Editing an antibody against a bacterial carrier domain

The target was a bacterial carrier domain-containing protein, and the sequence used may be just one domain of it. The binding site spanned helices and neighbouring loops, mixing charged side chains with hydrophobic patches.

Target sequence: MVRMEQIKEQLVFFLQNEIFDSSIRIDPDTDLFETGFDSFSLVKLLVFIEKKYNLRIPEEKLTEDTLRDVNRISELIYAFQKD

The starting binder was an antibody Fv: VH: EVQLVQSGAEVKKPGASVKVSCKASGYTFDIYAIYWVRQAPGQGLEWIGEIFVGNGKKNFNEKFKSRATLTVDTSTSTAYLELSSLRSEDTAVYYCARLNYLNYWGQGTLVTVSS VL: DIQMTQSPSSLSASVGDRVTITCKASQNIYKALAWFQQKPGKAPKGLIRSASYLESGVPSRFSGSGSGTDFTLTISSLQPEDFATYYCQQDWNNPVTFGQGTKVEIK

Predicted structure:
Amino acid sequence: MVRMEQIKEQLVFFLQNEIFDSSIRIDPDTDLFETGFDSFSLVKLLVFIEKKYNLRIPEEKLTEDTLRDVNRISELIYAFQKD
Amino acid sequence: EVQLVQSGAEVKKPGASVKVSCKASGYTFDIYAIYWVRQAPGQGLEWIGEIFVGNGKKNFNEKFKSRATLTVDTSTSTAYLELSSLRSEDTAVYYCARLNYLNYWGQGTLVTVSS
Amino acid sequence: DIQMTQSPSSLSASVGDRVTITCKASQNIYKALAWFQQKPGKAPKGLIRSASYLESGVPSRFSGSGSGTDFTLTISSLQPEDFATYYCQQDWNNPVTFGQGTKVEIK
């Protein structure tokens, strides 16, 4: 099981390298929706989460508030991790 | 507002068990982990473990794993720590907390273990 | 286990002084460090998360810096209400561990 601070590091790396242009800096407090995170980005993120952490976050927990930044996303991943 | 309210102080004899409650309000209880931390008199903070409310998974400091039980009751939004086979060294204030991104602590529960 | 070592264990300072507390991790914890303030008889209160991010409602005179193994909490202008014990905490690996604490006394 991966602790939240490690999840934060892994998410920042993923977002920076797979979602956003190198000219956009991502840190845990960056508002993702104000930086161009769209429905296509969300699908890629959920695929990453499933493959990396072997989990699916319940759809009702996926809201603009809970997905706004890496802090909030990492807390969801942490809360729903299994073995 | 987010609140974590703990049960009152306990006095126990060596070998007994104690169960401390932590009632949460002001947030969606089933999303977040609840941490348990203790502090012996005049000492620092020690992590006991955590429980993931959404699936009931637990993570323990190995020091406590054989004696500590973490549970939740989602119907009352309450987490519990039970510590068995108490020793005098277990005398401490026991805290529940929601930590990491947003930081909230219960008021603490003094557990005194004495002959 | 990751050992967290704070320095100094205690200090006395005057109102208005710049106070610096350090925390050293026994291995690389990247930025997985938090600072807490605890007043006598009270639960700890979060000050800094992820080494440098100020918690909501915490005065701007508090700041954190560092990464890897060496971290610093700074109070730029000490106030009477800053009398407390300060703890660092790592949350990189299990078990979660805290520093031994630094007691700050106001002269």

All structures and outcomes here came from computation, and none was measured in an experiment. Numbering is sequential along each chain, and residues without a heavy-chain or light-chain label belong to the target.

At the start, heavy-chain Glu50 and light-chain Asp91 both formed salt bridges with the target's Arg3, while heavy-chain Phe52 lay against Met1, Tyr78 and Ala79. Each mutant was built from and compared with the baseline, the best design so far.

The first mutant combined heavy-chain Y101L with light-chain Y53I. The heavy-chain tyrosine had rested on Asn71 and Arg72, the light-chain one on Asp29. The modelled interaction got stronger, and this became the baseline. Light-chain Ile53 reached Pro28 as well as Asp29, though heavy-chain Leu101 made no lasting contact and light-chain Asn94 lost its hydrogen bond to Arg3. Hydrophobic contact with the proline may have outweighed those losses.

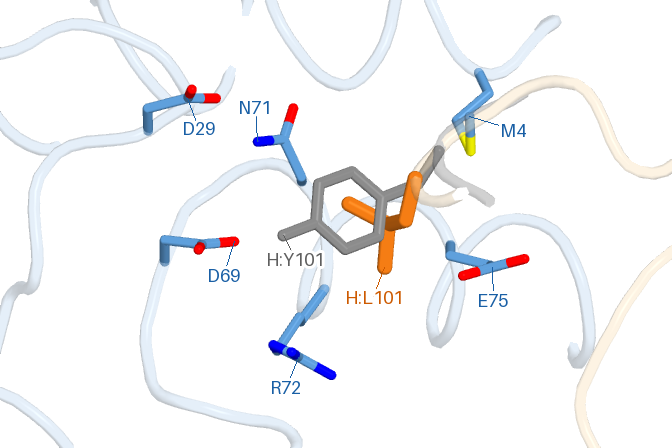
Heavy-chain Y101L near Asn71 and Arg72, with the old side chain gray, the new one orange and target residues blue. Here and below, any dashes link polar atoms that lie close in one sampled model; a bond that most other predictions lack is treated as absent in the text.

Next came heavy-chain Y32F and N100K, at positions that touched Glu75 and Met4, respectively. The pair was predicted to be very damaging. The antibody could no longer be placed reliably, leaving no contacts to show whether the missing hydroxyl or the added charge mattered.

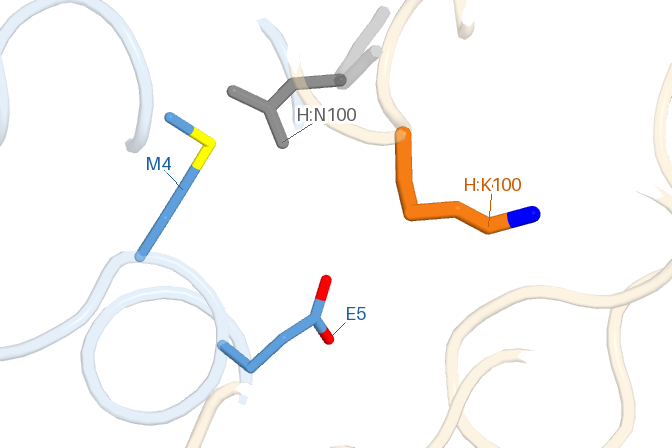
Heavy-chain N100K beside target Met4 and Glu5.

Light-chain N93D and V96F changed an asparagine hydrogen-bonded to Gln6 and a valine that grazed Arg3. The modelled interaction became much weaker, with no dependable binding geometry. A phenyl ring might have crowded Arg3, or the new acid might have been repelled by nearby target glutamates.

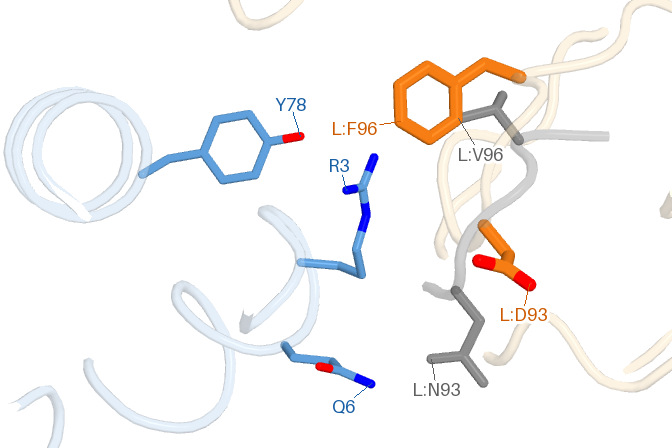
Light-chain N93D and V96F with target Arg3, Gln6 and Tyr78.

Heavy-chain E50T and N100Y replaced the glutamate that held Arg3 and Tyr78 and the asparagine against Met4. They were expected to reduce affinity sharply. No convincing complex emerged, plausibly because threonine is too short and uncharged to replace the salt bridge, though the bulky tyrosine could have contributed.

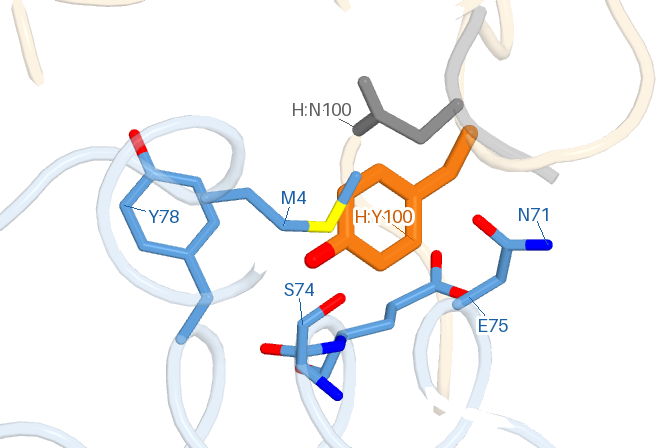
Heavy-chain N100Y overlaid on the baseline pose, near target Met4, Asn71 and Glu75.

Heavy-chain A33I and N100L were tried with light-chain N94S. In that order, the old residues had brushed Glu75, rested on Met4 and skimmed Arg3. The set was predicted to be advantageous and was carried forward. Heavy-chain Ile33 now fitted against Met4 and Tyr78, heavy-chain Leu100 met Asn71 and Glu75, and light-chain Ser94 stayed marginal. Filling space beside two hydrophobic side chains was a plausible gain, but no edit was tested alone.

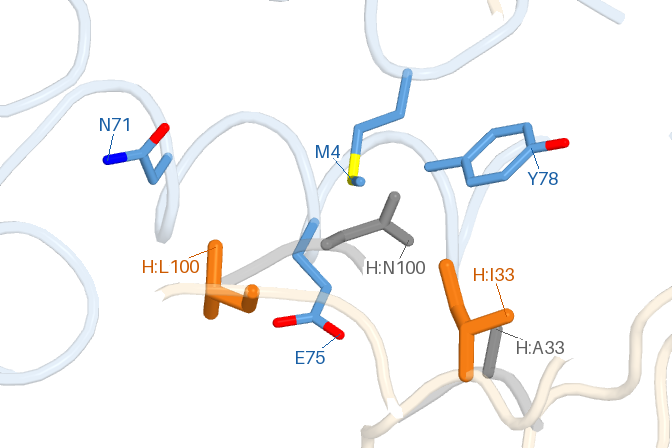
Heavy-chain N100L and A33I among target Met4, Asn71, Glu75 and Tyr78.

Light-chain Y30H, W92Y and S94Q followed. The tyrosine had touched Glu9, the tryptophan had covered Glu5, Gln6 and Glu9, and the serine had just reached Arg3. The modelled interaction got weaker. Light-chain His30 and Gln94 gained hydrogen bonds to Glu9 and Arg3, respectively, but light-chain Tyr92 retained only Gln6. The new bonds apparently could not make up for the broad indole surface.

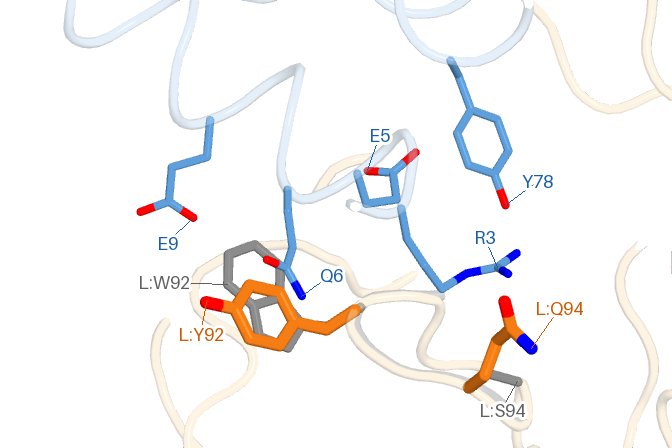
Light-chain W92Y and S94Q with target Arg3, Glu5, Gln6 and Glu9.

Heavy-chain L101I altered a leucine in faint contact with Asn71 and Arg72, while light-chain W92L replaced that same tryptophan. A large drop in affinity was expected. Heavy-chain Ile101 packed against Asn71, Arg72 and Glu75, yet light-chain Leu92 touched only Gln6, and light-chain Asn93 lost its hydrogen bond there. Reduced coverage of this helix again looked costly.

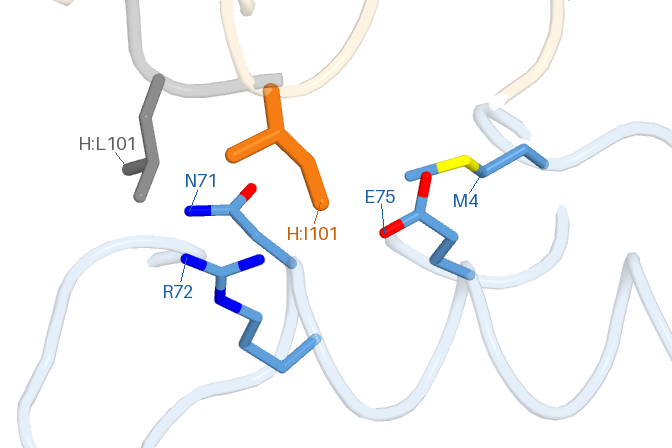
Heavy-chain L101I beside target Asn71, Arg72 and Glu75.

Heavy-chain D30N and light-chain N93S edited a salt bridge partner of Lys61 and a hydrogen bond partner of Gln6. They were predicted to be harmless but offered no clear gain, so the baseline stayed. Both bonds disappeared, leaving only glancing contacts. Such polar pairs may add little when water can take their place.

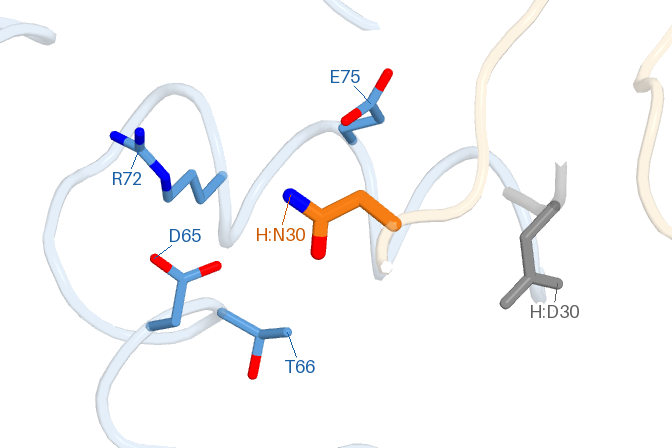
Heavy-chain D30N overlaid in the mutant's pose, near target Asp65, Thr66 and Glu75.

Heavy-chain L101Y and light-chain V96Y put tyrosines where the leucine had grazed Asn71 and Arg72 and the valine had grazed Arg3. This was predicted to be very harmful, and no trustworthy pose was found. Since the starting antibody had accommodated heavy-chain Tyr101, suspicion fell on another aromatic ring at light-chain position 96.

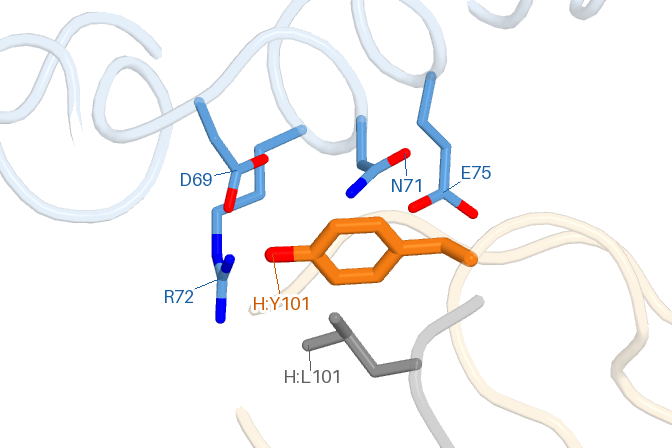
Heavy-chain L101Y overlaid on the baseline pose, near target Asn71 and Arg72.

Heavy-chain L101Y was then paired with light-chain D91N, whose aspartate had bridged to Arg3 and touched Glu5. The edits were expected to reduce affinity. The antibody docked differently, with heavy-chain Tyr101 on Glu59 and light-chain Asn91 loosely near Phe40 and Val43. Neutralizing a partner of Arg3 probably loosened the original arrangement.

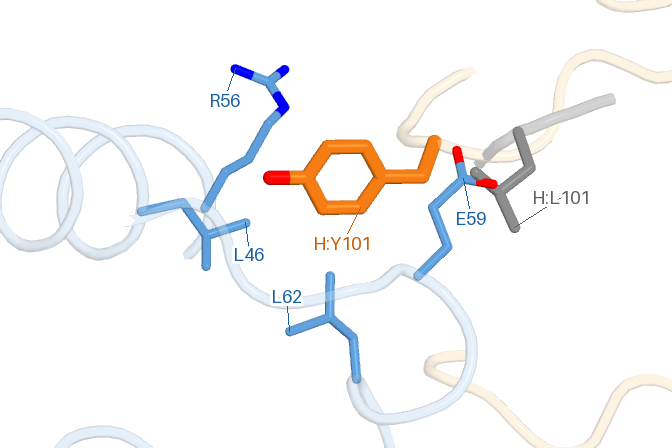
Heavy-chain L101Y overlaid in the mutant's pose, near target Arg56, Glu59 and Leu62.

Heavy-chain D30T, I31L and Y35W changed the aspartate paired with Lys61, an isoleucine skimming Lys61 and Glu75, and a tyrosine hydrogen-bonded to Arg3. The modelled interaction weakened greatly. In a different pose, heavy-chain Leu31 met Thr63 and formed a backbone hydrogen bond with Glu64, while the other new residues hardly engaged. Tryptophan may have been too large for the space beside Arg3.

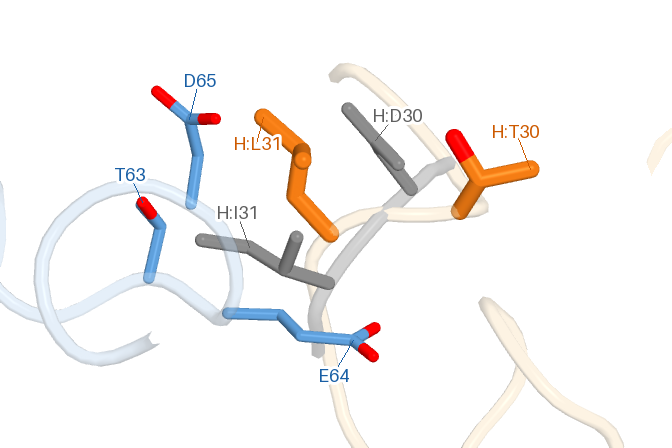
Heavy-chain I31L and D30T overlaid in the mutant's pose, near target Thr63, Glu64 and Asp65.

Light-chain S50V and W92Y replaced a serine lightly touching Glu5, Lys8 and Pro28, and the tryptophan spanning Glu5, Gln6 and Glu9. Together they were predicted to be severely damaging. The antibody's placement became uncertain. That fitted a need for the tryptophan, although a cost from the valine could not be excluded.

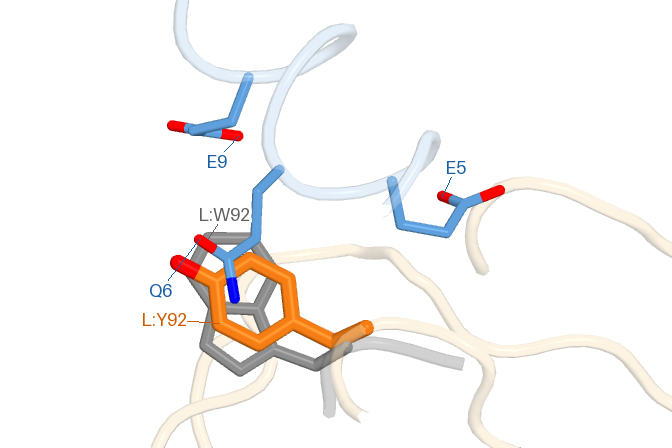
Light-chain W92Y overlaid on the baseline pose, near target Glu5, Gln6 and Glu9.

In heavy-chain Y32W and E50P, the tyrosine had leaned on Glu75 and the glutamate had bonded to Arg3 and Tyr78. Affinity was expected to fall steeply, and no reliable complex was modelled. Proline cannot make either of the glutamate's bonds and might also have distorted the backbone.

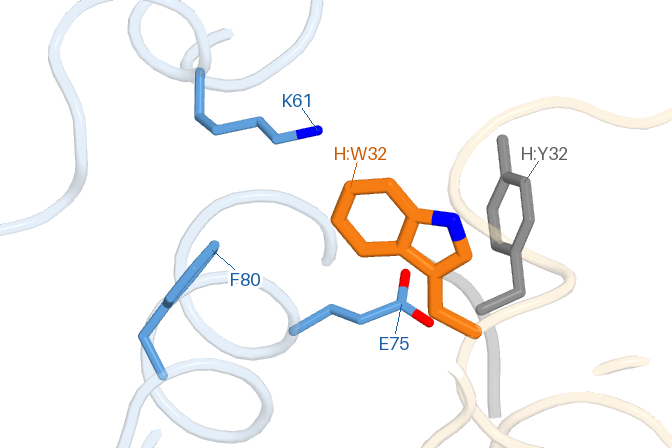
Heavy-chain Y32W overlaid on the baseline pose, near target Lys61, Glu75 and Phe80.

Another mutant joined heavy-chain N55S and L101I with light-chain I53V. The asparagine had hydrogen-bonded to the Ala79 backbone, the leucine had brushed Asn71 and Arg72, and the isoleucine had covered Asp27, Pro28 and Asp29. The modelled interaction got far weaker. The pose shifted, and none of the new residues held a consistent contact. Serine and valine were perhaps too short to reach their loop and helix partners.

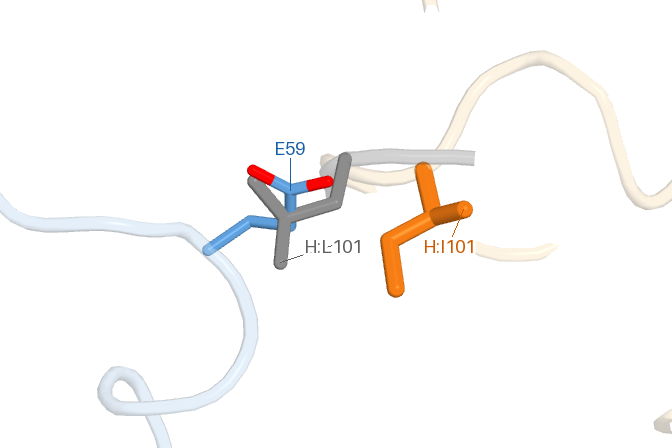
Heavy-chain L101I overlaid in the mutant's pose, near target Glu59.

Heavy-chain I31V trimmed the residue grazing Lys61 and Glu75, and light-chain D91G removed the side chain contacting Arg3 and Glu5. The combination was predicted to be harmful. The antibody took another pose, where the valine just reached Glu64 and the glycine lay loosely by Phe40 and Val43. This again suggested that light-chain Asp91 helped fix the orientation.

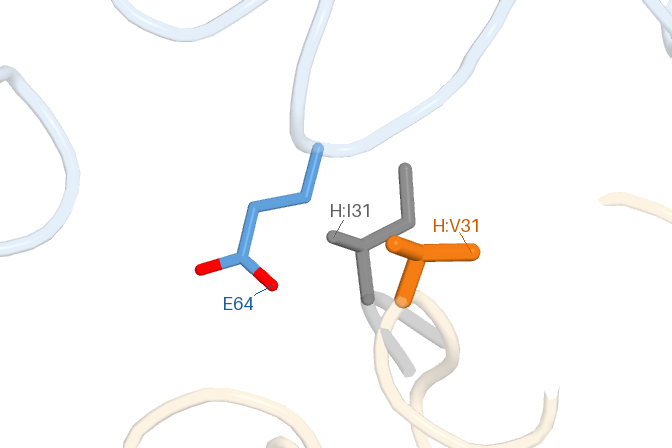
Heavy-chain I31V overlaid in the mutant's pose, near target Glu64.

Heavy-chain I31F enlarged the same isoleucine, while light-chain Y30F took the hydroxyl off the tyrosine against Glu9. These edits were expected to reduce affinity greatly. Heavy-chain Phe31 packed against Lys61 and light-chain Phe30 still met Glu9, so the contacts did not explain the loss.

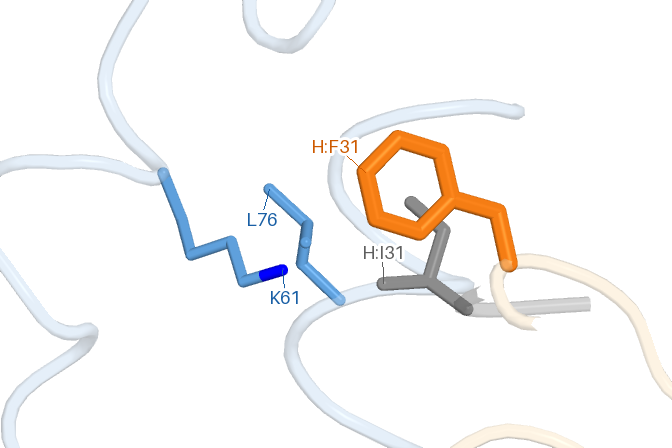
Heavy-chain I31F beside target Lys61 and Leu76.

Light-chain Y30F was also tried with heavy-chain E50D, shortening the acid bonded to Arg3 and Tyr78. The modelled interaction became weaker. Heavy-chain Asp50 kept the salt bridge but lost the hydrogen bond to Tyr78, while the Glu9 contact remained and heavy-chain Lys57 gained a salt bridge to Asp83. Glutamate's reach may have mattered, though so might the light-chain hydroxyl missing from both this mutant and the previous one.

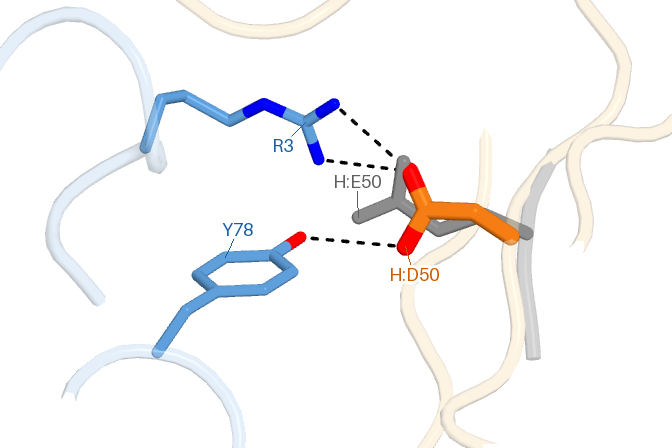
Heavy-chain E50D with target Arg3 and Tyr78.

Heavy-chain G54Y and L100N changed a glycine with no regular contact and the leucine against Asn71 and Glu75. They were expected to enhance affinity, and the mutant became the baseline. Heavy-chain Tyr54 settled against Lys61 and Phe80, while the restored heavy-chain Asn100 touched Met4 and hydrogen-bonded to Lys8 and the Asn71 backbone. New aromatic packing, better polar pairing or both could have accounted for the gain.

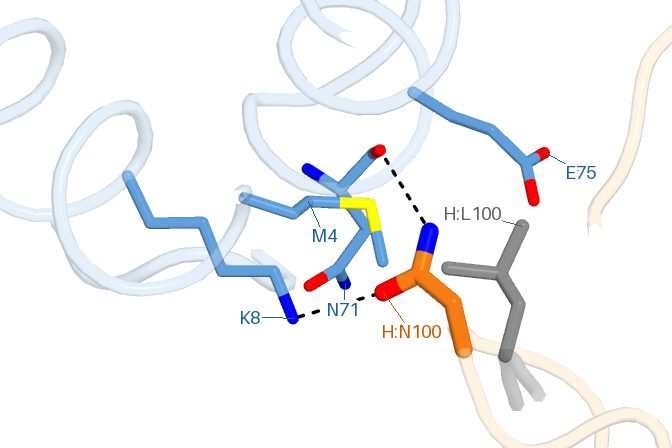
Heavy-chain L100N among target Met4, Lys8, Asn71 and Glu75.

That mutant was the best overall, with a modelled interaction far stronger than at the start. It carried heavy-chain A33I, G54Y and Y101L, plus light-chain Y53I and N94S.

Final sequence: VH: EVQLVQSGAEVKKPGASVKVSCKASGYTFDIYIIYWVRQAPGQGLEWIGEIFVYNGKKNFNEKFKSRATLTVDTSTSTAYLELSSLRSEDTAVYYCARLNLLNYWGQGTLVTVSS VL: DIQMTQSPSSLSASVGDRVTITCKASQNIYKALAWFQQKPGKAPKGLIRSASILESGVPSRFSGSGSGTDFTLTISSLQPEDFATYYCQQDWNSPVTFGQGTKVEIK

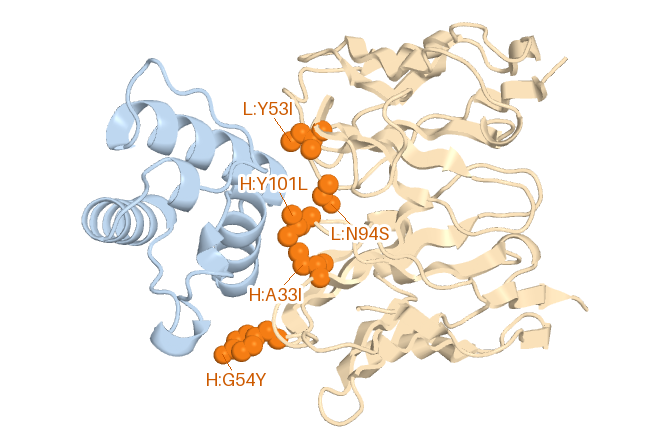
The final complex, with the target pale blue, the binder pale orange and side chains that differ from the start as orange spheres.

The predictions favored a binder that held Arg3 with two acids: heavy-chain Glu50, long enough to bond to Tyr78 too, and light-chain Asp91. They also favored a broad light-chain Trp92 across Glu5, Gln6 and Glu9, with light-chain Tyr30 alongside. Around that core, the preferred combination placed branched hydrophobic side chains at heavy-chain position 33, facing Met4 and Tyr78, and light-chain position 53, facing the Pro28 loop. It included an aromatic at heavy-chain position 54 for Lys61 and Phe80, leucine at heavy-chain position 101, and hydrogen-bonding amides at heavy-chain positions 55 and 100. The bonds made by heavy-chain Asp30 and light-chain Asn93 appeared dispensable.

Because edits came in groups, these preferences remained inferences. The predictions argued against removing either acid at Arg3, shrinking light-chain Trp92, or crowding Arg3 with an aromatic at light-chain position 96 or tryptophan at heavy-chain position 35. They favored keeping that core and adding close packing around it.